Designing a nanobody against a DUF4332 protein

The target is a DUF4332 domain-containing protein from Gammaproteobacteria, possibly just one domain of it.

Target sequence: MYLFVQSINARTRLDAAEGKNLAHLARECFFNHQPLTLDFVNVGQVSQAFCQALLCPLTNEFGADFLSQWLQLKNLSAEVNGVMRSALGELDDYFAGLERAQAQATDQEIVSLNSLWLIKARELCRDKPLCARYILGITDQDLRQAIGRLSLEDIEHIAQSGWLCFAPRMPNHLFTQLNTKQRNGIDVLLTLSGSE

Starting nanobody: QVQLVESGGGLVRPGGSLRLSCAASGSIRIFPLMGWYRQAPGKQRELVARIYSGGATYYADSVKGRFTISRDNAKNAVYLQMNSLKPEDTAVYYCNAVLGPKPEDEYWGQGTQVTVSS

Predicted starting complex, target first:
Amino acid sequence: MYLFVQSINARTRLDAAEGKNLAHLARECFFNHQPLTLDFVNVGQVSQAFCQALLCPLTNEFGADFLSQWLQLKNLSAEVNGVMRSALGELDDYFAGLERAQAQATDQEIVSLNSLWLIKARELCRDKPLCARYILGITDQDLRQAIGRLSLEDIEHIAQSGWLCFAPRMPNHLFTQLNTKQRNGIDVLLTLSGSE
Amino acid sequence: QVQLVESGGGLVRPGGSLRLSCAASGSIRIFPLMGWYRQAPGKQRELVARIYSGGATYYADSVKGRFTISRDNAKNAVYLQMNSLKPEDTAVYYCNAVLGPKPEDEYWGQGTQVTVSS
Repeated sequence: MYLFVQSINARTRLDAAEGKNLAHLARECFFNHQPLTLDFVNVGQVSQAFCQALLCPLTNEFGADFLSQWLQLKNLSAEVNGVMRSALGELDDYFAGLERAQAQATDQEIVSLNSLWLIKARELCRDKPLCARYILGITDQDLRQAIGRLSLEDIEHIAQSGWLCFAPRMPNHLFTQLNTKQRNGIDVLLTLSGSE
Repeated sequence: QVQLVESGGGLVRPGGSLRLSCAASGSIRIFPLMGWYRQAPGKQRELVARIYSGGATYYADSVKGRFTISRDNAKNAVYLQMNSLKPEDTAVYYCNAVLGPKPEDEYWGQGTQVTVSS
């Protein structure tokens, strides 16, 4: 279902009563197996009480992971978005879940990269732990042992988490060094070992 | 590669009880929504119960007060406790698991037979 929030109360700042009514509508949509999109176009102001009355009970009832996929918020002005985030600081999991669901629907290549990285990391942690430490930057021995014990099922789960499982280790100056004729494997390894 | 496996079906006398179980394999993620549907011979499949990852539940009117849905997120499993069973409850019971609102995000089990008769 798609609803323009302005159609509820065109001229008044939205308060707790409107938030409660929208939460009831969302429950009805979800129980009827229908997602809900709330469009905030032309909504200039909302109160903190509106945001809490709409989102807090739904998150408690359905869970943040469900809500981030089944309740979409569109066309939030910067002001309305600011009020929602300040009123709902403990609901950062909902907003992070919403961003992950959107990213996951559009970027399966990140899941594949996570899988490949974890498979290689597991291999190095089992067979070549010094390579895992210095090349992949896995400096904690307990973490290397944990990664080495992962099953393929565990790897699939972690790869689909919506988070990148790795970060760039190369500083800008190392990219420059790799693009020159002075490529030395020992110099590259020492640079990665010394870098954050 | 998500597979849902139902168990716990069988033959039971009117007024008896059964507990259905469904375990999901091939998915590491906790399902936001799991549920049970049933289909009697010659009838359309109907919703029995749903449970959301936050714990909210929904029941069809025909089973309300008699059936209880529950889940174990650590095992990625859903259960249906069926009490005060009637002959009208005779059907194939299907497990359902949903990752998202799109049709391709729904998964179905093979079904387990429940028969309520004297």

The target's site spans F30 to P35 and N60 to W70, largely helical stretches rich in aromatic side chains. Numbering runs sequentially along each chain, and edits are always in the binder. All structures and outcomes here are computational predictions, so effects on binding are reasonable guesses rather than measured results.

Problem. How does the starting design fare with P to K at position 32 (CDR1) and T to L at position 57 (CDR2)?

Solution. It ranks far lower, with no reliable placement on the target. Binder P32 originally rests on target F66, while T57 only grazes target F31. Lysine may suit that aromatic surface poorly, but the paired edits cannot be separated.

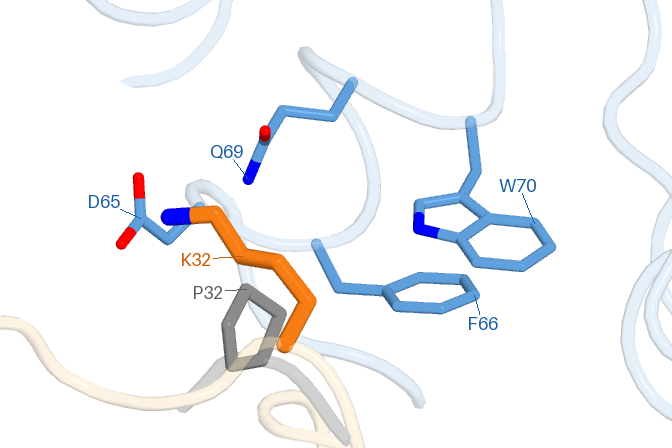
P to K at position 32 near target D65, F66, Q69 and W70, with the old side chain gray, the new one orange and target residues blue. Each close-up shows one of several predicted models, with close polar atoms joined by dashes; the description keeps to bonds found in a majority of the models.

Problem. What follows from Y to S at position 52 in CDR2?

Solution. The variant ranks lower, and its pose is uncertain. Binder Y52 hydrogen-bonds to the backbone of target F30 and nestles against F31, F62 and F66. Serine keeps a hydroxyl but probably cannot span this aromatic cluster.

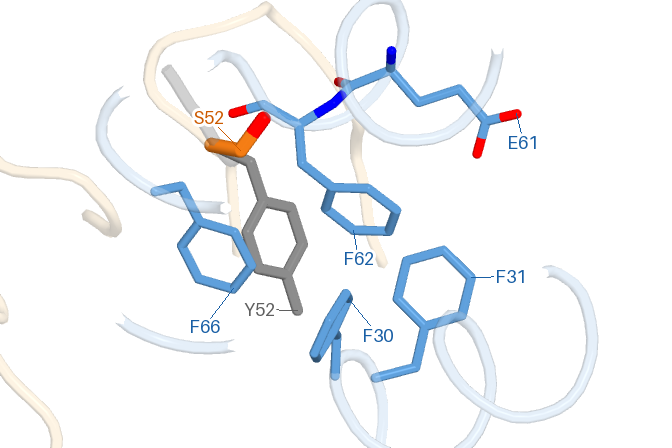
Y to S at position 52, beside target F30, F31, F62 and F66.

Problem. Consider L to K at position 33 (CDR1) with V to P at position 98 (CDR3). How do they rank?

Solution. Far lower, without a dependable pose. Binder L33 lies against target F66, and V98 brushes target H33 and W70. Lysine may bury a charge, or proline may distort the base of CDR3.

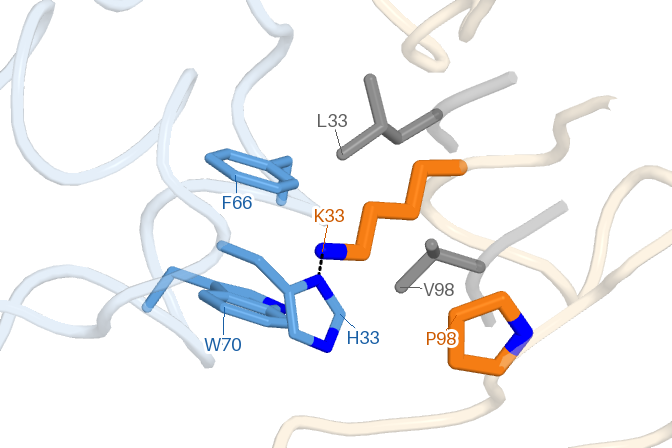
The edits at positions 33 and 98, with target H33, F66 and W70.

Problem. What about Y to G at position 52 and Y to H at position 58, on the CDR2 side?

Solution. The pair underperforms badly in silico and finds no clear placement. Both binder tyrosines contact target F31, so removing one ring and shrinking the other plausibly leaves it poorly covered.

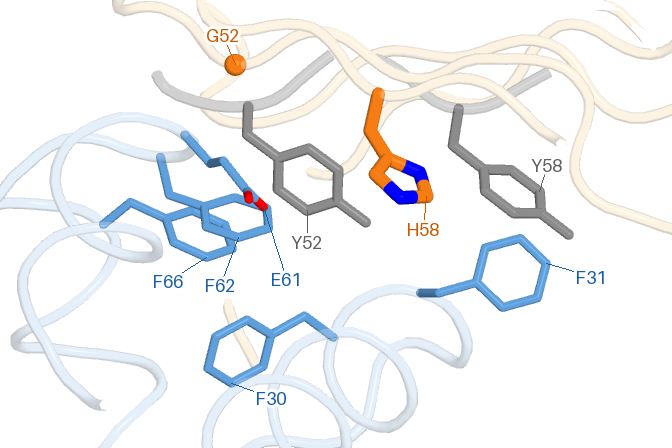
The edits at positions 52 and 58, with target F30, F31, F62 and F66.

Problem. How does L to R at position 99 in CDR3 compare?

Solution. It ranks higher and becomes the current lead. Either residue hydrogen-bonds to target Q69 through its own backbone, and binder P32 now also meets target D65. No steady arginine side-chain contact explains the gain.

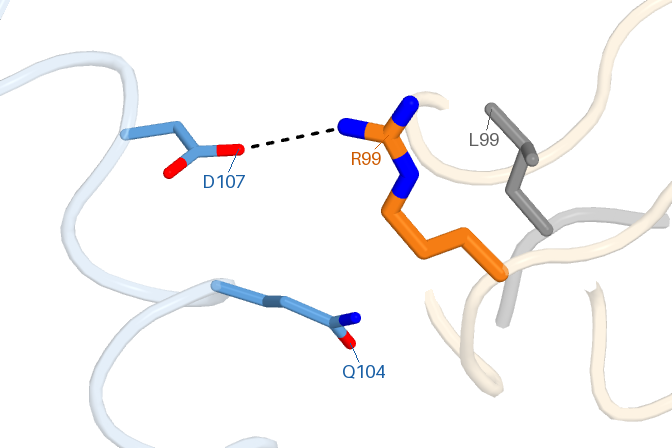
L to R at position 99, with target Q104 and D107.

Problem. What happens with G to Y at position 54 (CDR2) and R to L at position 99?

Solution. The design ranks far lower and cannot be placed convincingly. Binder G54 shares a backbone hydrogen bond with target F62, a close approach that a ring could obstruct. Restoring leucine also undoes the previous gain.

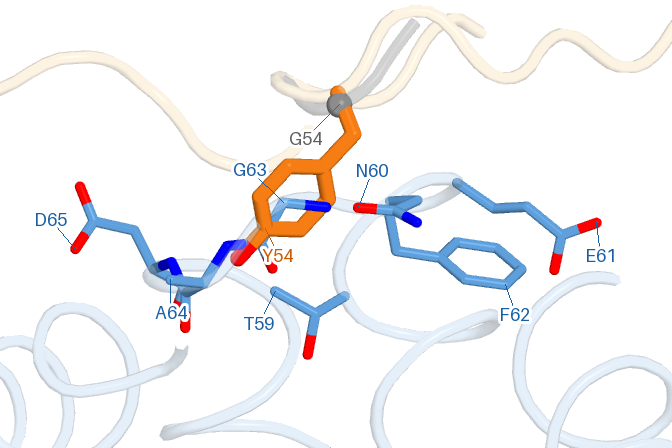
G to Y at position 54, with target T59 through D65.

Problem. How do R to I at position 50 (CDR2) and P to L at position 101 (CDR3) perform?

Solution. They underperform heavily in silico, leaving the pose unresolved. Binder R50 hydrogen-bonds to the backbone of target F31 and leans on H33, while binder P101 fits against target P35, Q69 and W70. Isoleucine's side chain cannot donate that bond, and leucine lacks proline's rigidity; either could matter.

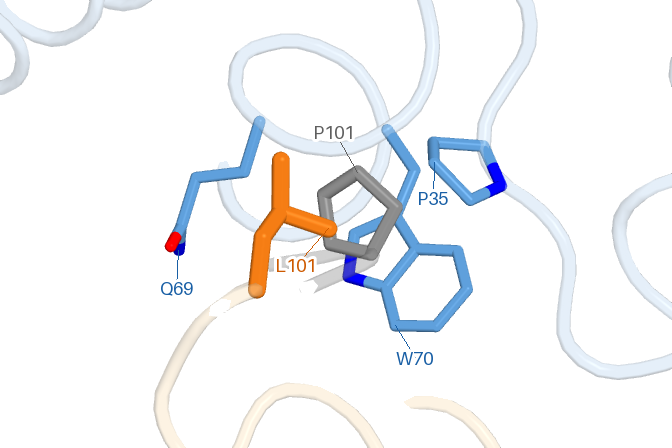
P to L at position 101, with target P35, Q69 and W70.

Problem. Where do G to A at position 54 and T to I at position 57 leave the design?

Solution. Far lower in the ranking, with no trustworthy pose. Binder T57 hardly meets target F31, so suspicion falls on crowding where G54 bonds to target F62, though neither edit is isolated.

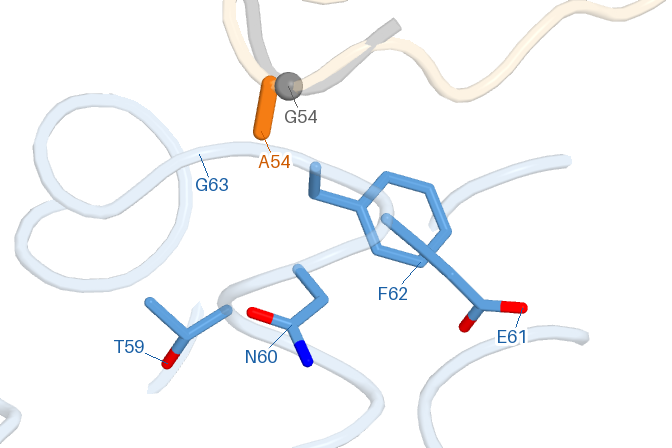
G to A at position 54, with target T59 through G63.

Problem. What does I to D at position 28 in CDR1 do?

Solution. It ranks lower. Neither residue keeps a steady contact with the target, so the interface does not explain this. Isoleucine may help support the loop itself.

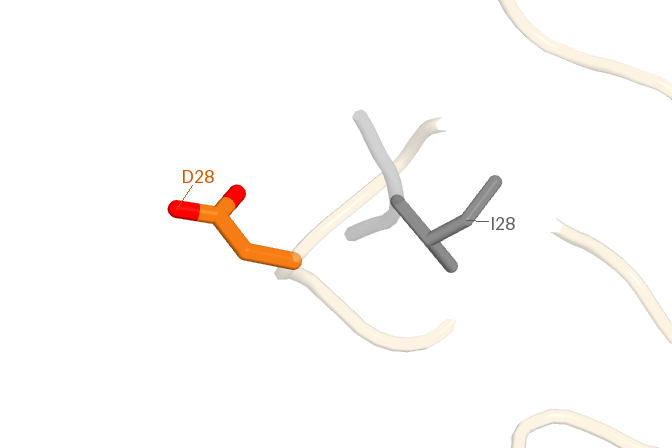
I to D at position 28, with no target residue close enough to draw.

Problem. How does P to L at position 32 fare alongside G to A at position 54?

Solution. The combination ranks far lower, and its placement is doubtful. In the current lead, binder P32 sits on target D65 and F66, and G54 bonds to target F62. A looser CDR1, a crowded CDR2 or both could be responsible.

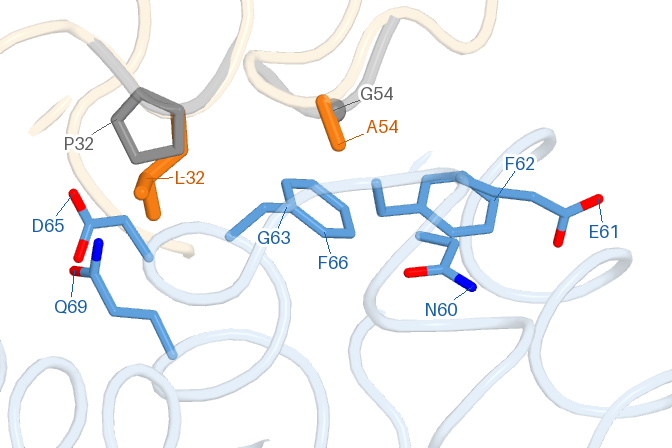
The edits at positions 32 and 54, with target F62, D65 and F66.

Problem. What comes of I to R at position 30 (CDR1) and G to R at position 100 (CDR3)?

Solution. This round's variant outperforms the current lead in silico and replaces it. Binder I30 has no steady contact, whereas R30 forms a salt bridge with target D65. Binder R100 lies along target Q69, which glycine only skims. Binder P32 also reaches target W70, and binder S53 hydrogen-bonds to D65. Hydrogen bonds from binder R99 to target Q69 and binder E106 to target H33 disappear. Charge pairing plausibly helps, but neither arginine can be credited alone.

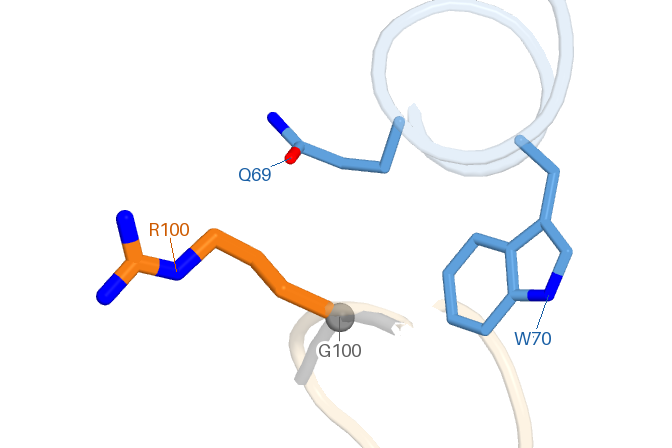
G to R at position 100, with target Q69 and W70.

Problem. How do G to T at position 55 (CDR2) and K to R at position 102 (CDR3) compare?

Solution. They rank higher, and both carry forward. Binder G55 pairs its backbone with target E61; T55 pairs with N60 as well, although binder S53 loses a hydrogen bond to the target F62 backbone. Neither residue at position 102 holds a steady contact. Threonine may settle the turn, but it is not tested alone.

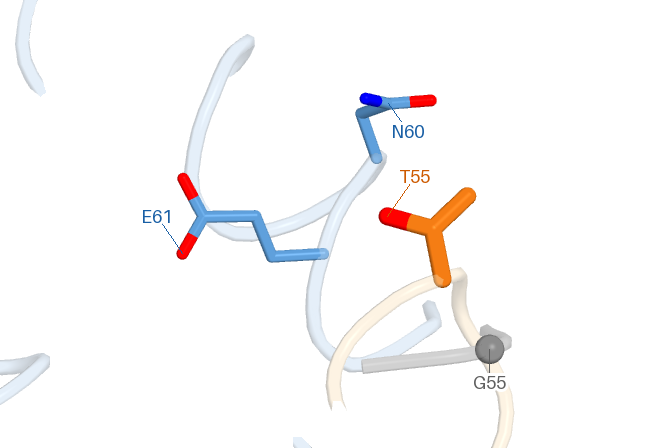
G to T at position 55, with target N60 and E61.

Problem. What is the effect of Y to H at position 52 with V to L at position 98?

Solution. The design ranks far lower and has no settled pose. Histidine may be too short and polar to replace Y52 among the target's phenylalanines. Binder V98 now rests on target W70, a fit that leucine could disturb.

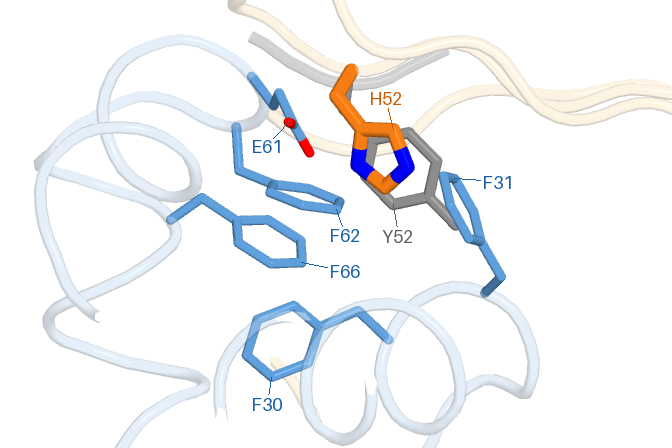
Y to H at position 52, with target F30, F31, F62 and F66.

Problem. How does Y to G at position 52 perform with R to L at position 99?

Solution. It underperforms by a wide margin in silico, without a credible placement. Binder R99 now only brushes target Q69 and W70, so losing tyrosine's ring and its bond to target F30 seems the larger cause.

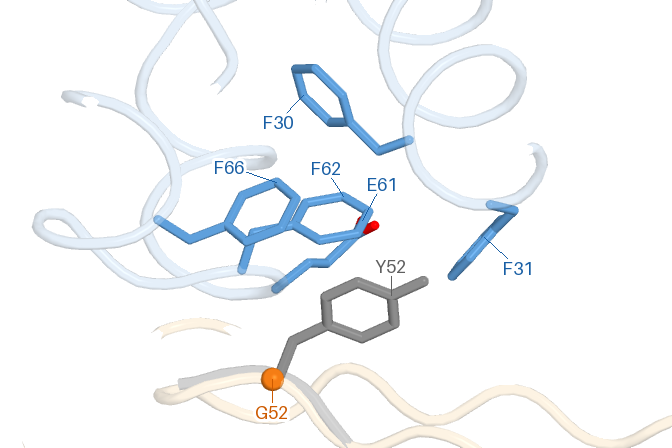
Y to G at position 52, with target F30, F31, F62 and F66.

Problem. What about G to I at position 54 alone?

Solution. It ranks far lower, with its pose in doubt. Together with the tyrosine and alanine variants, this suggests that the turn bonding to target F62 needs glycine's small size or backbone freedom.

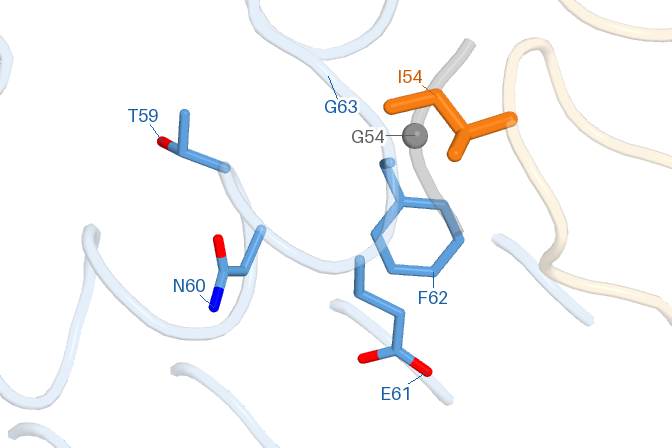
G to I at position 54, with target T59 through G63.

Problem. How does Y to L at position 52 rank by itself?

Solution. Far lower, and no convincing complex emerges. Leucine is hydrophobic but has neither a flat ring for the target's phenylalanines nor a hydroxyl for the F30 backbone. Every replacement tried seems to lack tyrosine's combination of reach, packing and hydrogen bonding.

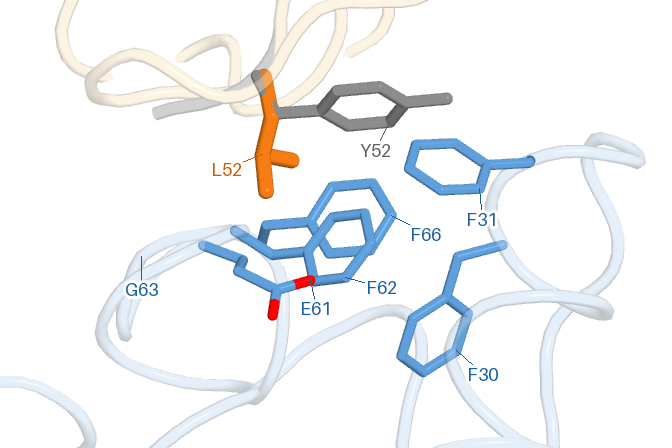
Y to L at position 52, with target F30, F31, F62 and F66.

Problem. What results from L to M at position 33 and Y to H at position 52?

Solution. The variant underperforms sharply in silico and is not placed reliably. Binder L33 and Y52 both touch target F66. Methionine stays hydrophobic, making histidine the likelier cause, though this remains an inference.

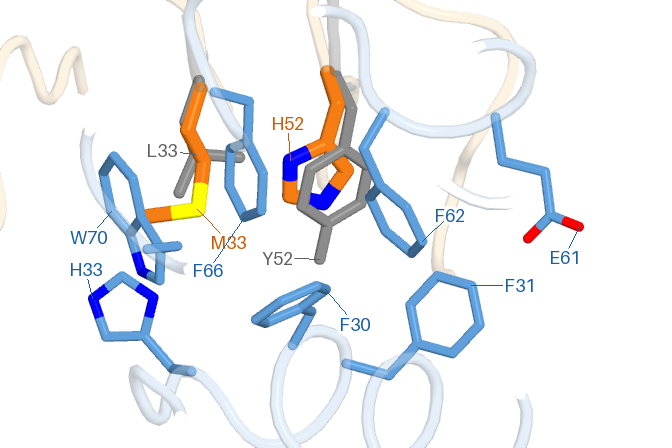
The edits at positions 33 and 52, with target F30, F31, H33, F62 and F66.

The best design carries R30, T55, R99, R100 and R102. It ranks far higher than the start, with moderate confidence in its predicted interface.

Final sequence: QVQLVESGGGLVRPGGSLRLSCAASGSIRRFPLMGWYRQAPGKQRELVARIYSGTATYYADSVKGRFTISRDNAKNAVYLQMNSLKPEDTAVYYCNAVRRPRPEDEYWGQGTQVTVSS

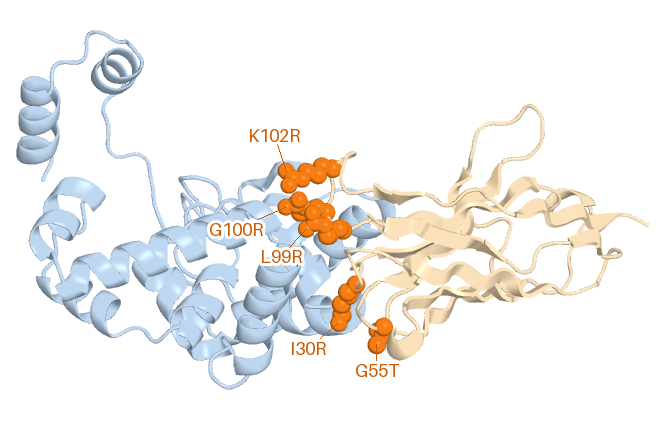
The final complex, with the target pale blue, the binder pale orange and side chains that differ from the start as orange spheres.

The predictions favor a binder centered on CDR2: tyrosine at position 52 among target F31, F62 and F66, and glycine at position 54 within a stretch, S53 to A56, whose backbone pairs with target N60 to F62. Threonine fits at position 55. Binder R50 and Y58 complete the contact with target F31, while the nonpolar P32, L33, V98 and P101 cover target F66, W70 and P35, though these binder positions are changed only in paired edits.

Around the rim, the predictions favor arginine at position 99 and, as a pair, at positions 30 and 100, facing target D65 and Q69. They argue against replacing Y52, adding a side chain at position 54 or putting aspartate at position 28, and, less certainly, against lysine beside target F66.